Client: The target is the bacterial UPF0234 protein CL658_03465: MADKHSFDIISKINLQQLDDAINQALREISNRYDLKDSKTTLEFNNTDNILTLESENDYKLTAAKDIFNNHLIKRKISIKAFNFHDPEKATGSRIRQKATVQQGIPQEKSKEIVKFIKSLNTKTQAQITGDSLRVTGKKIDDLQTIIQELKNSSIDCAMSFENFK

The starting design is an 85-residue minibinder: SVMSAIERVISLIKSGQYKEARKNADALLRATEEAIKRASGDERDALEGVRKLAQFMKSMTQNQLEIAEQVLRFYLADLEERASQ

A model of the two together, with the target as the first chain:
């Protein structure tokens, strides 16, 4: 008898919600006395999936990043999807920081997830399907256990769970 | 219907409306108990799973409700497949 239940593990950011988070973060930055004159910019380029944050100095860059992260959290966008690189010098003694935004699950992370699922010793099967994974099994309890354990894991990968069957 | 009640609870949890989700648990429980009276076999088993879950939702924490949402999505998919048969 074939497995009755499945779900997909994906990593996908809703671009409308990301735009909303960016706009609201910039609004909050423009209203804070200590940040309003910093000429802070926060831009996402969806062609290369690069988010660029630029501000007056290290302090204001860090504060702006914290504001942005809070707006992501409010929208349930995983901050794990934003892989910030080291700050770099920008024009006029300003500081810039770029983040690679994860779209899809990287193949290396997919293999790590499969290995983790196997270690749970449930009667399930995990299959890598391009930039996502499908987990199948006979018991809802086994699949729910996998989801909970993945959420509690130390795997550094933004994950969401969809296409429940 | 049970499926509509499940969808409403799922939507409320996903949008962070935990108090409203707990309130809707009573409607889900009642709809599920009525459906069980007419159900048999695997459909009845699925409905019993939903019933047990709905019974405890009023006392669940936010984290427990998030887990319950995932379990409800599995039951919803199962019930929808059976309704299309």
């Amino acid at each position: 008898m074939a497995d009755k239940h499945s779900f997909d593990i994906i990593s996908k950011i809703n671009l409308q919600q990301l735009d909303d988070a960016i706009n609201q973060a910039l609004r909050e930055i423009s209203n804070r006395y200590d940040l309003k004159d910093s000429k802070t910019t926060l831009e996402f380029n969806n062609t290369d999936n690069i988010l660029t944050l630029e501000s007056e100095n290290d302090y204001k860059l860090t504060a702006a990043k914290d504001i942005f992260n809070n707006h992501l959290i409010k929208r349930k966008i995983s901050i794990k999807a934003f892989n910030f690189h080291d700050p770099e010098k920008a024009t006029g003694s300003r500081i810039r920081q770029k983040a690679t935004v994860q779209q899809g699950i990287p193949q290396e992370k997919s293999k790590e997830i499969v290995k983790f699922i196997k270690s749970l010793n449930t009667k399930t099967q995990a299959q890598i399907t391009g930039d996502s994974l499908r987990v199948t099994g006979k018991k809802i309890d086994d699949l729910q256990t996998i989801i909970q354990e993945l959420k509690n894991s130390s795997i550094d990968c933004a994950m969401s769970f969809e296409n429940f069957k | 219907s049970v499926m509509s009640a499940i969808e409403r609870v799922i939507s409320l949890i996903k949008s962070g409306q935990y108090k409203e989700a707990r309130k809707n648990a009573d409607a889900l429980l009642r709809a599920t108990e009525e459906a069980i009276k007419r159900a048999s076999g695997d459909e009845r088993d699925a409905l019993e799973g939903v019933r047990k879950l709905a019974q405890f939702m009023k006392s669940m924490t936010q984290n427990q409700l998030e887990i319950a949402e995932q379990v409800l999505r599995f039951y919803l998919a199962d019930l929808e497949e059976r309704a299309s048969q």

Where do they meet?

Consultant: The site combines the target's helical stretch from Ile140 to Asn152 with strand residues His5 and Ser6 and loop residues Lys76, Phe164 and Lys165. The binder lays its fourth helix across it, while binder Lys14 and Glu66 engage target Lys76. Every structure and binding effect here is a computer prediction, with nothing measured.

Client: Binder Ile67 rests against target Gln144 and Gln148. What does Ile67→Leu do?

Consultant: Predicted binding is reduced, and no reliable bound arrangement emerges. Leucine is just as hydrophobic but branches farther from the backbone, so shape probably matters here.

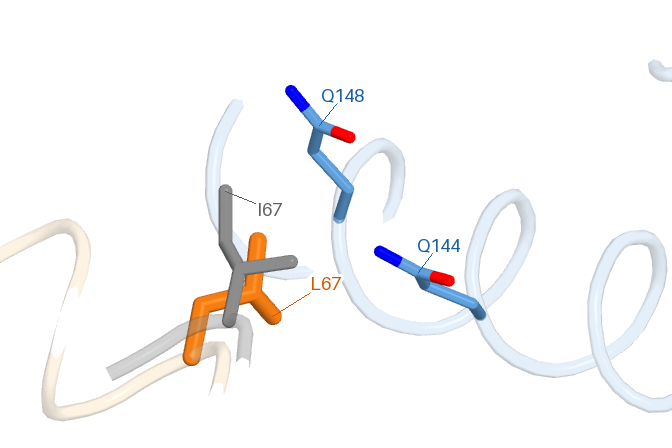
Ile67→Leu beside target Gln144 and Gln148, with the old side chain gray, the new one orange and target residues blue. These views use one predicted model apiece and draw its polar contacts as dashes; a bond that most other predictions lack is treated as absent in the text.

Client: Binder Phe74 sits among target His5, Phe7, Ile140, Leu143, Ile147 and Phe164. What about Phe74→Ile?

Consultant: The calculation disfavors it and cannot place the binder with confidence. Isoleucine, branched right beside the backbone, may be the wrong shape for this largely hydrophobic pocket.

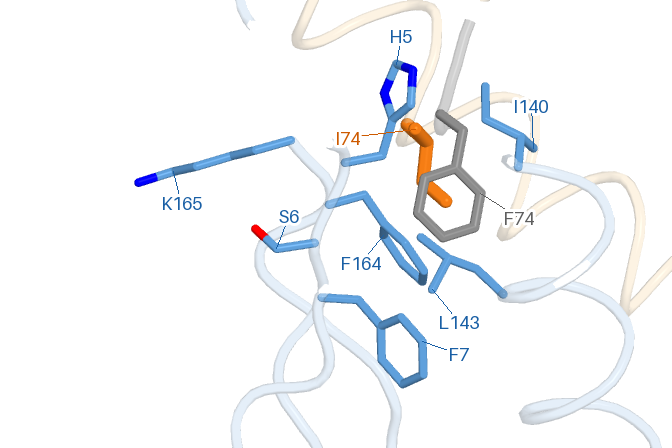
Phe74→Ile among target His5, Phe7, Ile140, Leu143 and Phe164.

Client: And Phe74→Thr, in the same pocket?

Consultant: Predicted binding is reduced, with the docking uncertain. Threonine shares that early branch, is shorter, and brings a hydroxyl that would probably be costly to bury.

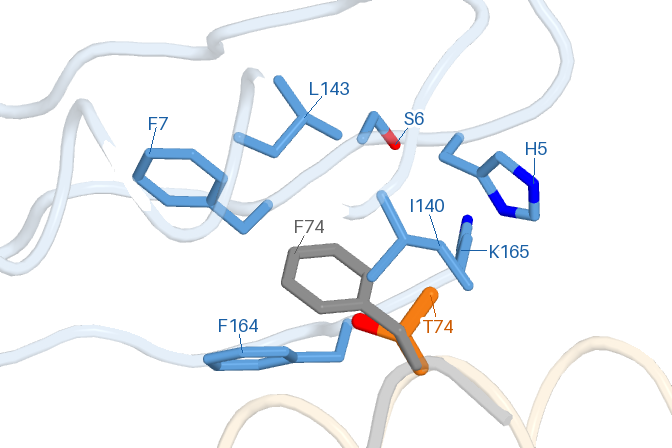
Phe74→Thr, overlaid on the earlier design's pose, near target Phe7, Ile140, Leu143 and Phe164.

Client: Binder Asp78 touches target His5. How does Asp78→Glu fare?

Consultant: It is disfavored by the calculation, which finds no dependable pose. The charge is the same, so the extra methylene may carry the carboxylate too far.

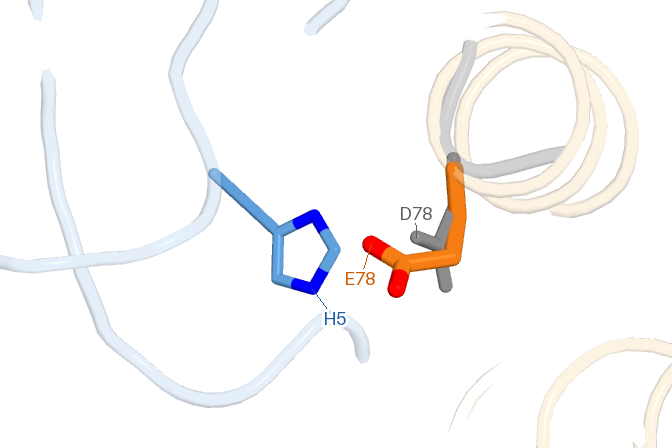
Asp78→Glu, overlaid on the earlier design's pose, beside target His5.

Client: Binder Arg73 lies against target Phe164. What happens with Arg73→Leu?

Consultant: Predicted binding is reduced, and the complex is poorly defined. Leucine might seem a natural partner for an aromatic ring, but this position may prefer a flexible side chain with a polar tip. The starting design remains the running best.

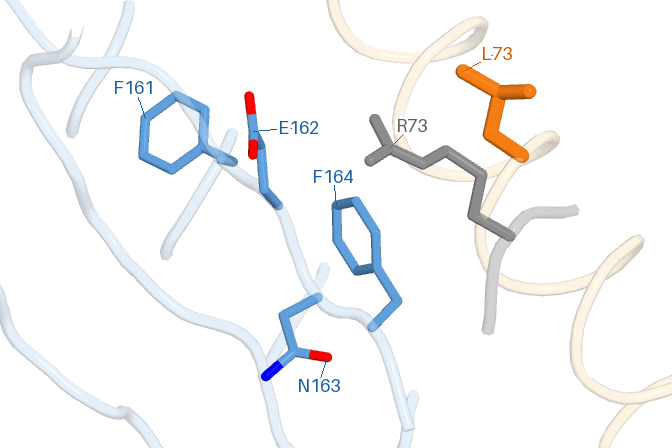
Arg73→Leu near target residues Phe161 to Phe164.

Client: What about Asn63→Phe/Gln70→Pro/Arg73→Gln? Binder Asn63 has no lasting contact, Gln70 touches target Ile147, and Arg73 touches target Phe164.

Consultant: Predicted binding is greatly improved, and this becomes the running best. Phe63 reaches target Gln148 and Asn152, Pro70 meets both Ile147 and Phe164, and Gln73 stays on Phe164. The binder also shifts: its Ile67 gains a backbone hydrogen bond with target Gln144, its Val71 meets Ile140, its Phe74 leaves Ile147, and its Asp78 trades His5 for Met1.

Added nonpolar surface may help, and proline, which often bends a helix, may alter the fit. Because the replacements arrive together, none can take the credit alone.

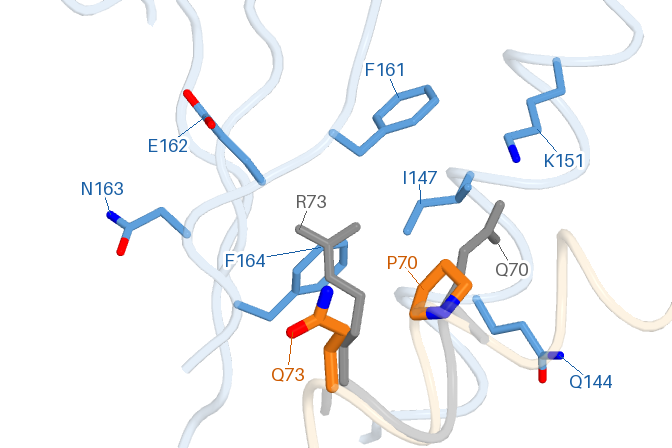
Gln70→Pro/Arg73→Gln with target Gln144, Ile147, Lys151 and Phe164.

Client: Binder Gly16, in a loop, only grazes target Lys76. What comes of Gly16→Arg?

Consultant: The calculation strongly disfavors it and yields no trustworthy complex. A positive charge next to that lysine could plausibly repel it.

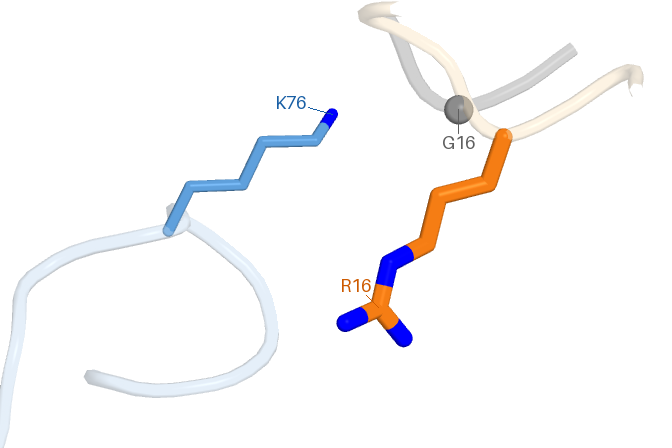
Gly16→Arg beside target Lys76.

Client: Asp42, on the binder's third helix, just brushes target Met1. And Asp42→Trp?

Consultant: Predicted binding is improved, so Trp42 joins the running best. Yet the tryptophan is also only in glancing contact with Met1, and the contacts do not explain the gain.

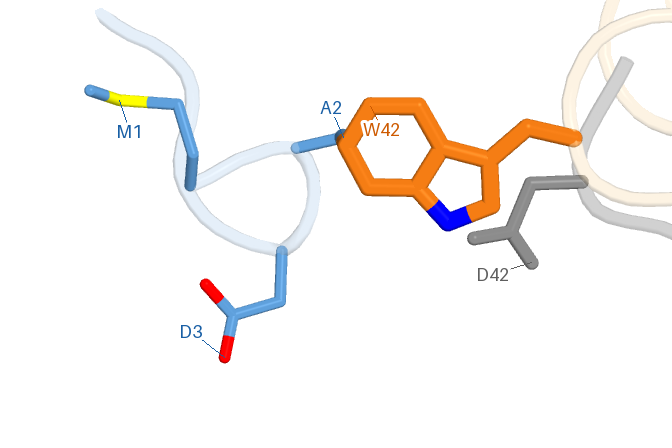
Asp42→Trp near target Met1, Ala2 and Asp3.

Client: Binder Phe74 now touches target His5, Ser6, Phe7, Ile140, Leu143 and Phe164. How about Phe74→Leu?

Consultant: This variant is favored by the calculation and becomes the running best. Leu74 keeps Ile140, Leu143 and Phe164 while releasing the others. Binder Phe63 and Ile67 reach target Lys151, and binder Asp78 regains His5. Lost are Phe63's contact with target Gln148, Ile67's hydrogen bond, and Val71's contact with target Ile140.

So the pocket does not seem to need a ring. Leucine may fit by being hydrophobic without branching beside the backbone, though isoleucine and threonine were assessed before the binder shifted.

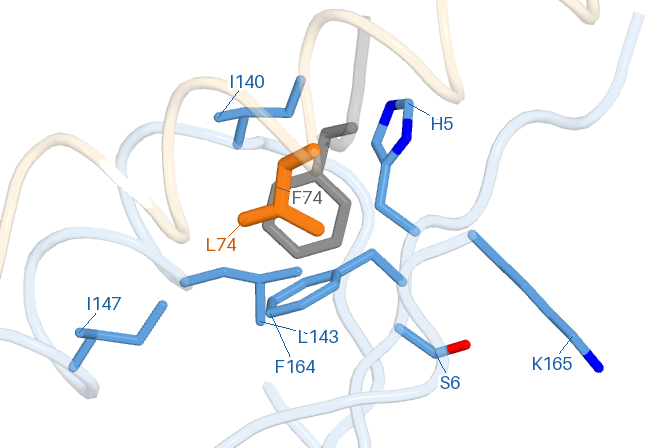
Phe74→Leu among target His5, Ser6, Ile140, Leu143, Ile147 and Phe164.

Client: Near the binder's end, Glu81 skims target Ala2 and Arg82 has no stable partner. What does Glu81→Phe/Arg82→Val do?

Consultant: It reduces predicted binding. Neither new side chain settles on the target, although binder Asp78 gains a hydrogen bond to target His5. The pair probably swaps helix-friendly charged residues for exposed hydrophobic ones with nothing to bury against.

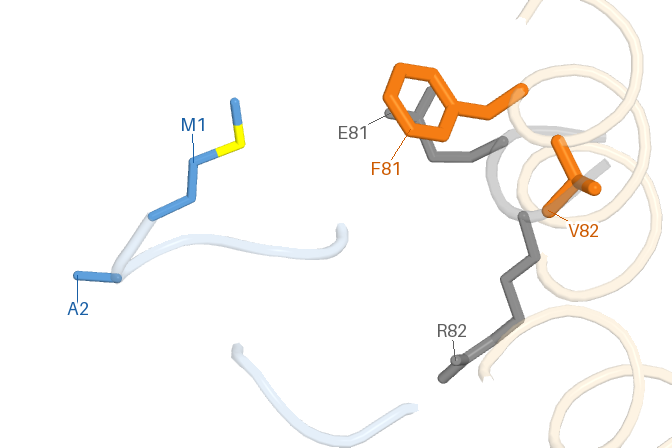
Glu81→Phe/Arg82→Val near target Met1 and Ala2.

Client: Binder Asp78 now contacts target His5 and Ile140. What about Asp78→Leu?

Consultant: Predicted binding is sharply reduced, and the binder's placement becomes unreliable. Taken with the glutamate result, this suggests that a short polar side chain suits the spot beside the histidine.

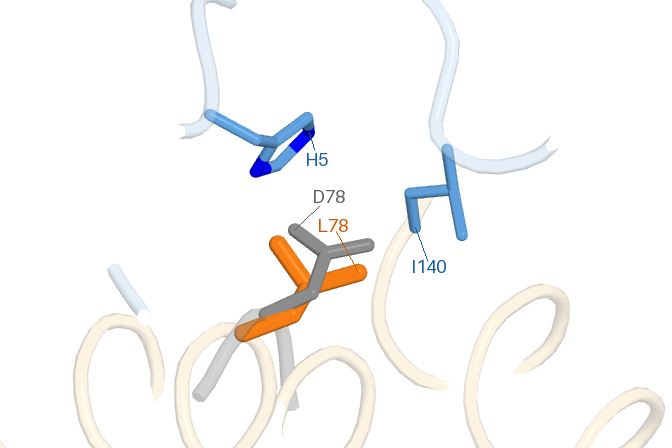
Asp78→Leu between target His5 and Ile140.

Client: Binder Ile67 lies on target Gln148 and Lys151, and binder Ala77 on target Phe164 and Lys165. How does Ile67→Ala/Ala77→Met fare?

Consultant: It is heavily disfavored by the calculation, with no convincing pose. Alanine may leave a gap against the target helix, or methionine may crowd the target's tail. This variant cannot separate the two.

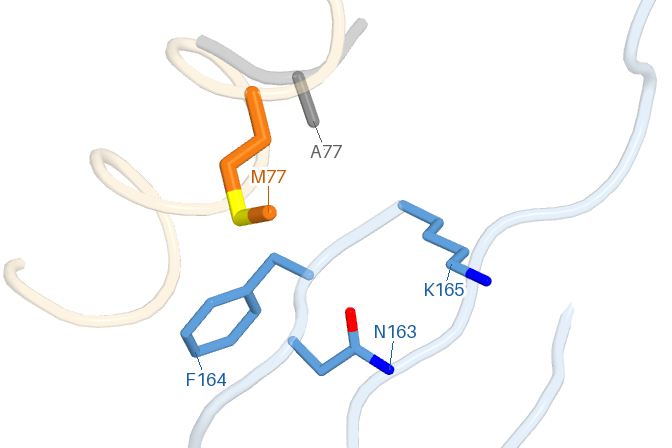
Ala77→Met beside target Asn163, Phe164 and Lys165.

Client: Binder Tyr75 leans on target Ile140. And with Tyr75→Val?

Consultant: Predicted binding is reduced. Valine hardly reaches Ile140, and losing the ring's cover is the likely cost. Binder Phe63 and Val71 recover their contacts with target Gln148 and Ile140, and binder Ile67 its hydrogen bond to Gln144, but apparently that does not compensate.

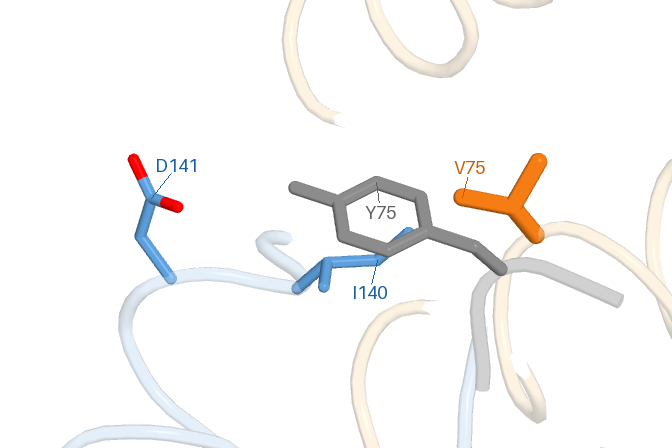
Tyr75→Val next to target Ile140 and Asp141.

Client: Back to binder Gly16, at the fringe of target Lys76. What does Gly16→Trp give?

Consultant: Predicted binding is essentially unchanged, and the running best keeps glycine. The tryptophan does lie against Lys76, so an added contact need not be a gain. Since this bulky residue is tolerated, arginine's problem was more likely charge than size.

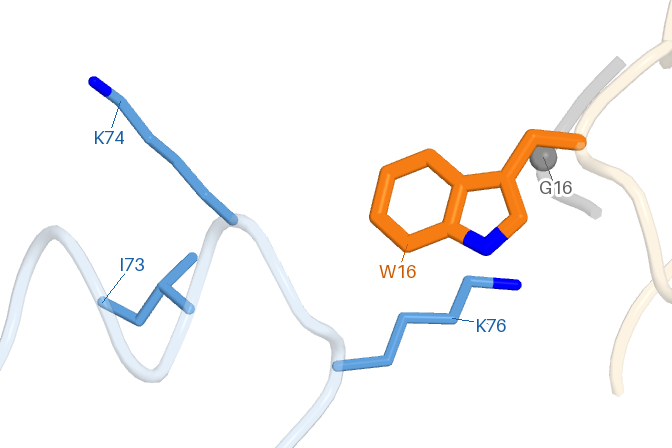
Gly16→Trp near the target's Ile73, Lys74 and Lys76.

Client: Binder Trp42 by now has no persistent contact, and binder Val71 touches target Gln144. What about Trp42→Asp/Val71→Phe?

Consultant: The calculation favors the pair, making it the running best. The restored Asp42 stays clear of the target. Phe71 spreads over target Gln144, Ile147 and Gln148, with a backbone hydrogen bond to Gln144, and binder Tyr75 now both rests on Gln144 and hydrogen-bonds to it. Fuller coverage of the target helix is a plausible reason, but neither replacement is assessed alone on this design.

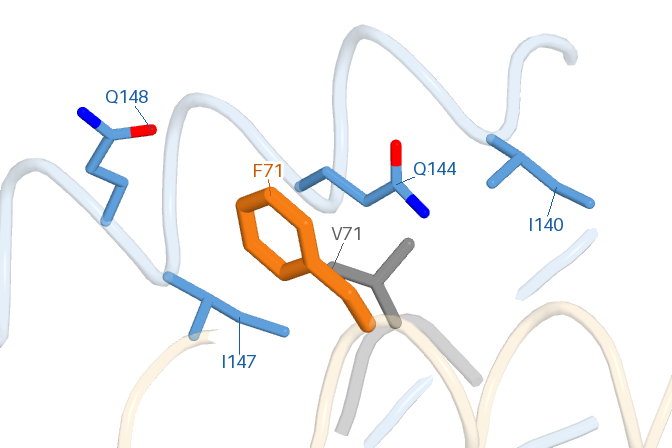
Val71→Phe with target Ile140, Gln144, Ile147 and Gln148.

Client: Binder Leu74 sits against target Ile140, Leu143 and Phe164. What happens with Leu74→Arg?

Consultant: Predicted binding is greatly reduced, and no credible complex forms. Arginine would probably have to bury its charge among hydrophobic side chains.

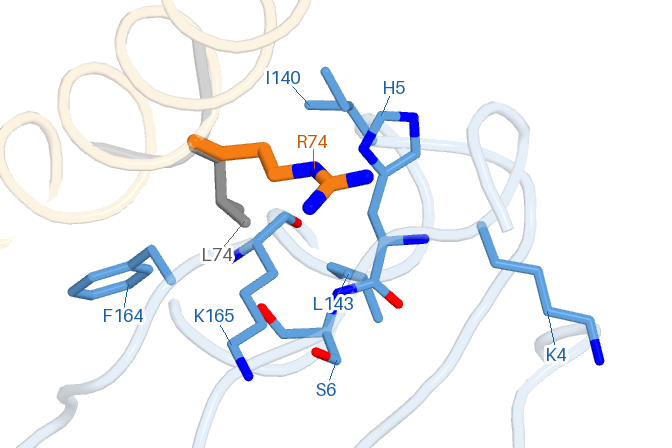
Leu74→Arg, overlaid on the earlier design's pose, near target His5, Ile140, Leu143 and Phe164.

Client: Which design comes out best overall?

Consultant: The one carrying Asn63→Phe/Gln70→Pro/Val71→Phe/Arg73→Gln/Phe74→Leu, with Asp42 as at the start. Its predicted binding is greatly improved over the starting design, and its interface is modelled with confidence. Its sequence is: SVMSAIERVISLIKSGQYKEARKNADALLRATEEAIKRASGDERDALEGVRKLAQFMKSMTQFQLEIAEPFLQLYLADLEERASQ

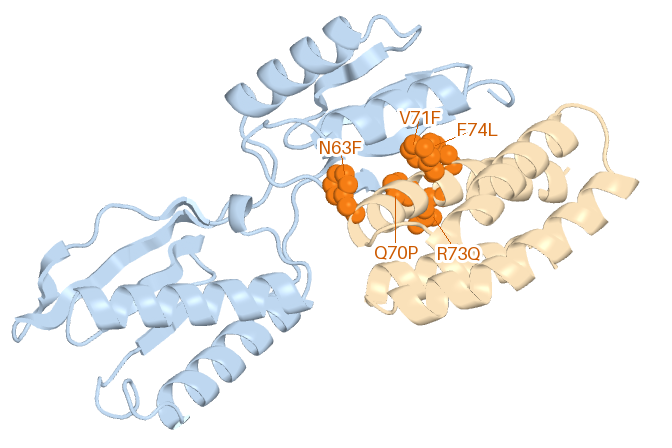
The whole final complex, with the target pale blue, the binder pale orange and side chains that differ from the start as orange spheres.

Client: So what does this target want from a binder?

Consultant: The predictions favor a helix with a hydrophobic center and polar edges. Binder position 74 does best with leucine, nestled against target Ile140, Leu143 and Phe164. Binder Phe63, Ile67, Phe71 and Tyr75 cover the target helix, with isoleucine preferred to leucine at 67 and tyrosine to valine at 75. Binder Pro70, Gln73 and Ala77 surround target Phe164. The support for Phe63, Pro70, Phe71 and Gln73 comes only from combined replacements.

At the edges, the predictions favor a short aspartate at binder position 78, beside target His5. The best design also holds target Lys76 through a salt bridge from binder Glu66 and hydrogen bonds from Tyr18 and the backbones of Ile13 and Lys14.

They disfavor charged, polar or early-branching side chains at binder position 74, leucine at 73, glutamate or leucine at 78, and shrinking 67 while enlarging 77. They also argue against a positive charge beside target Lys76, and against hydrophobic residues at the binder's end, where they find nothing to cover.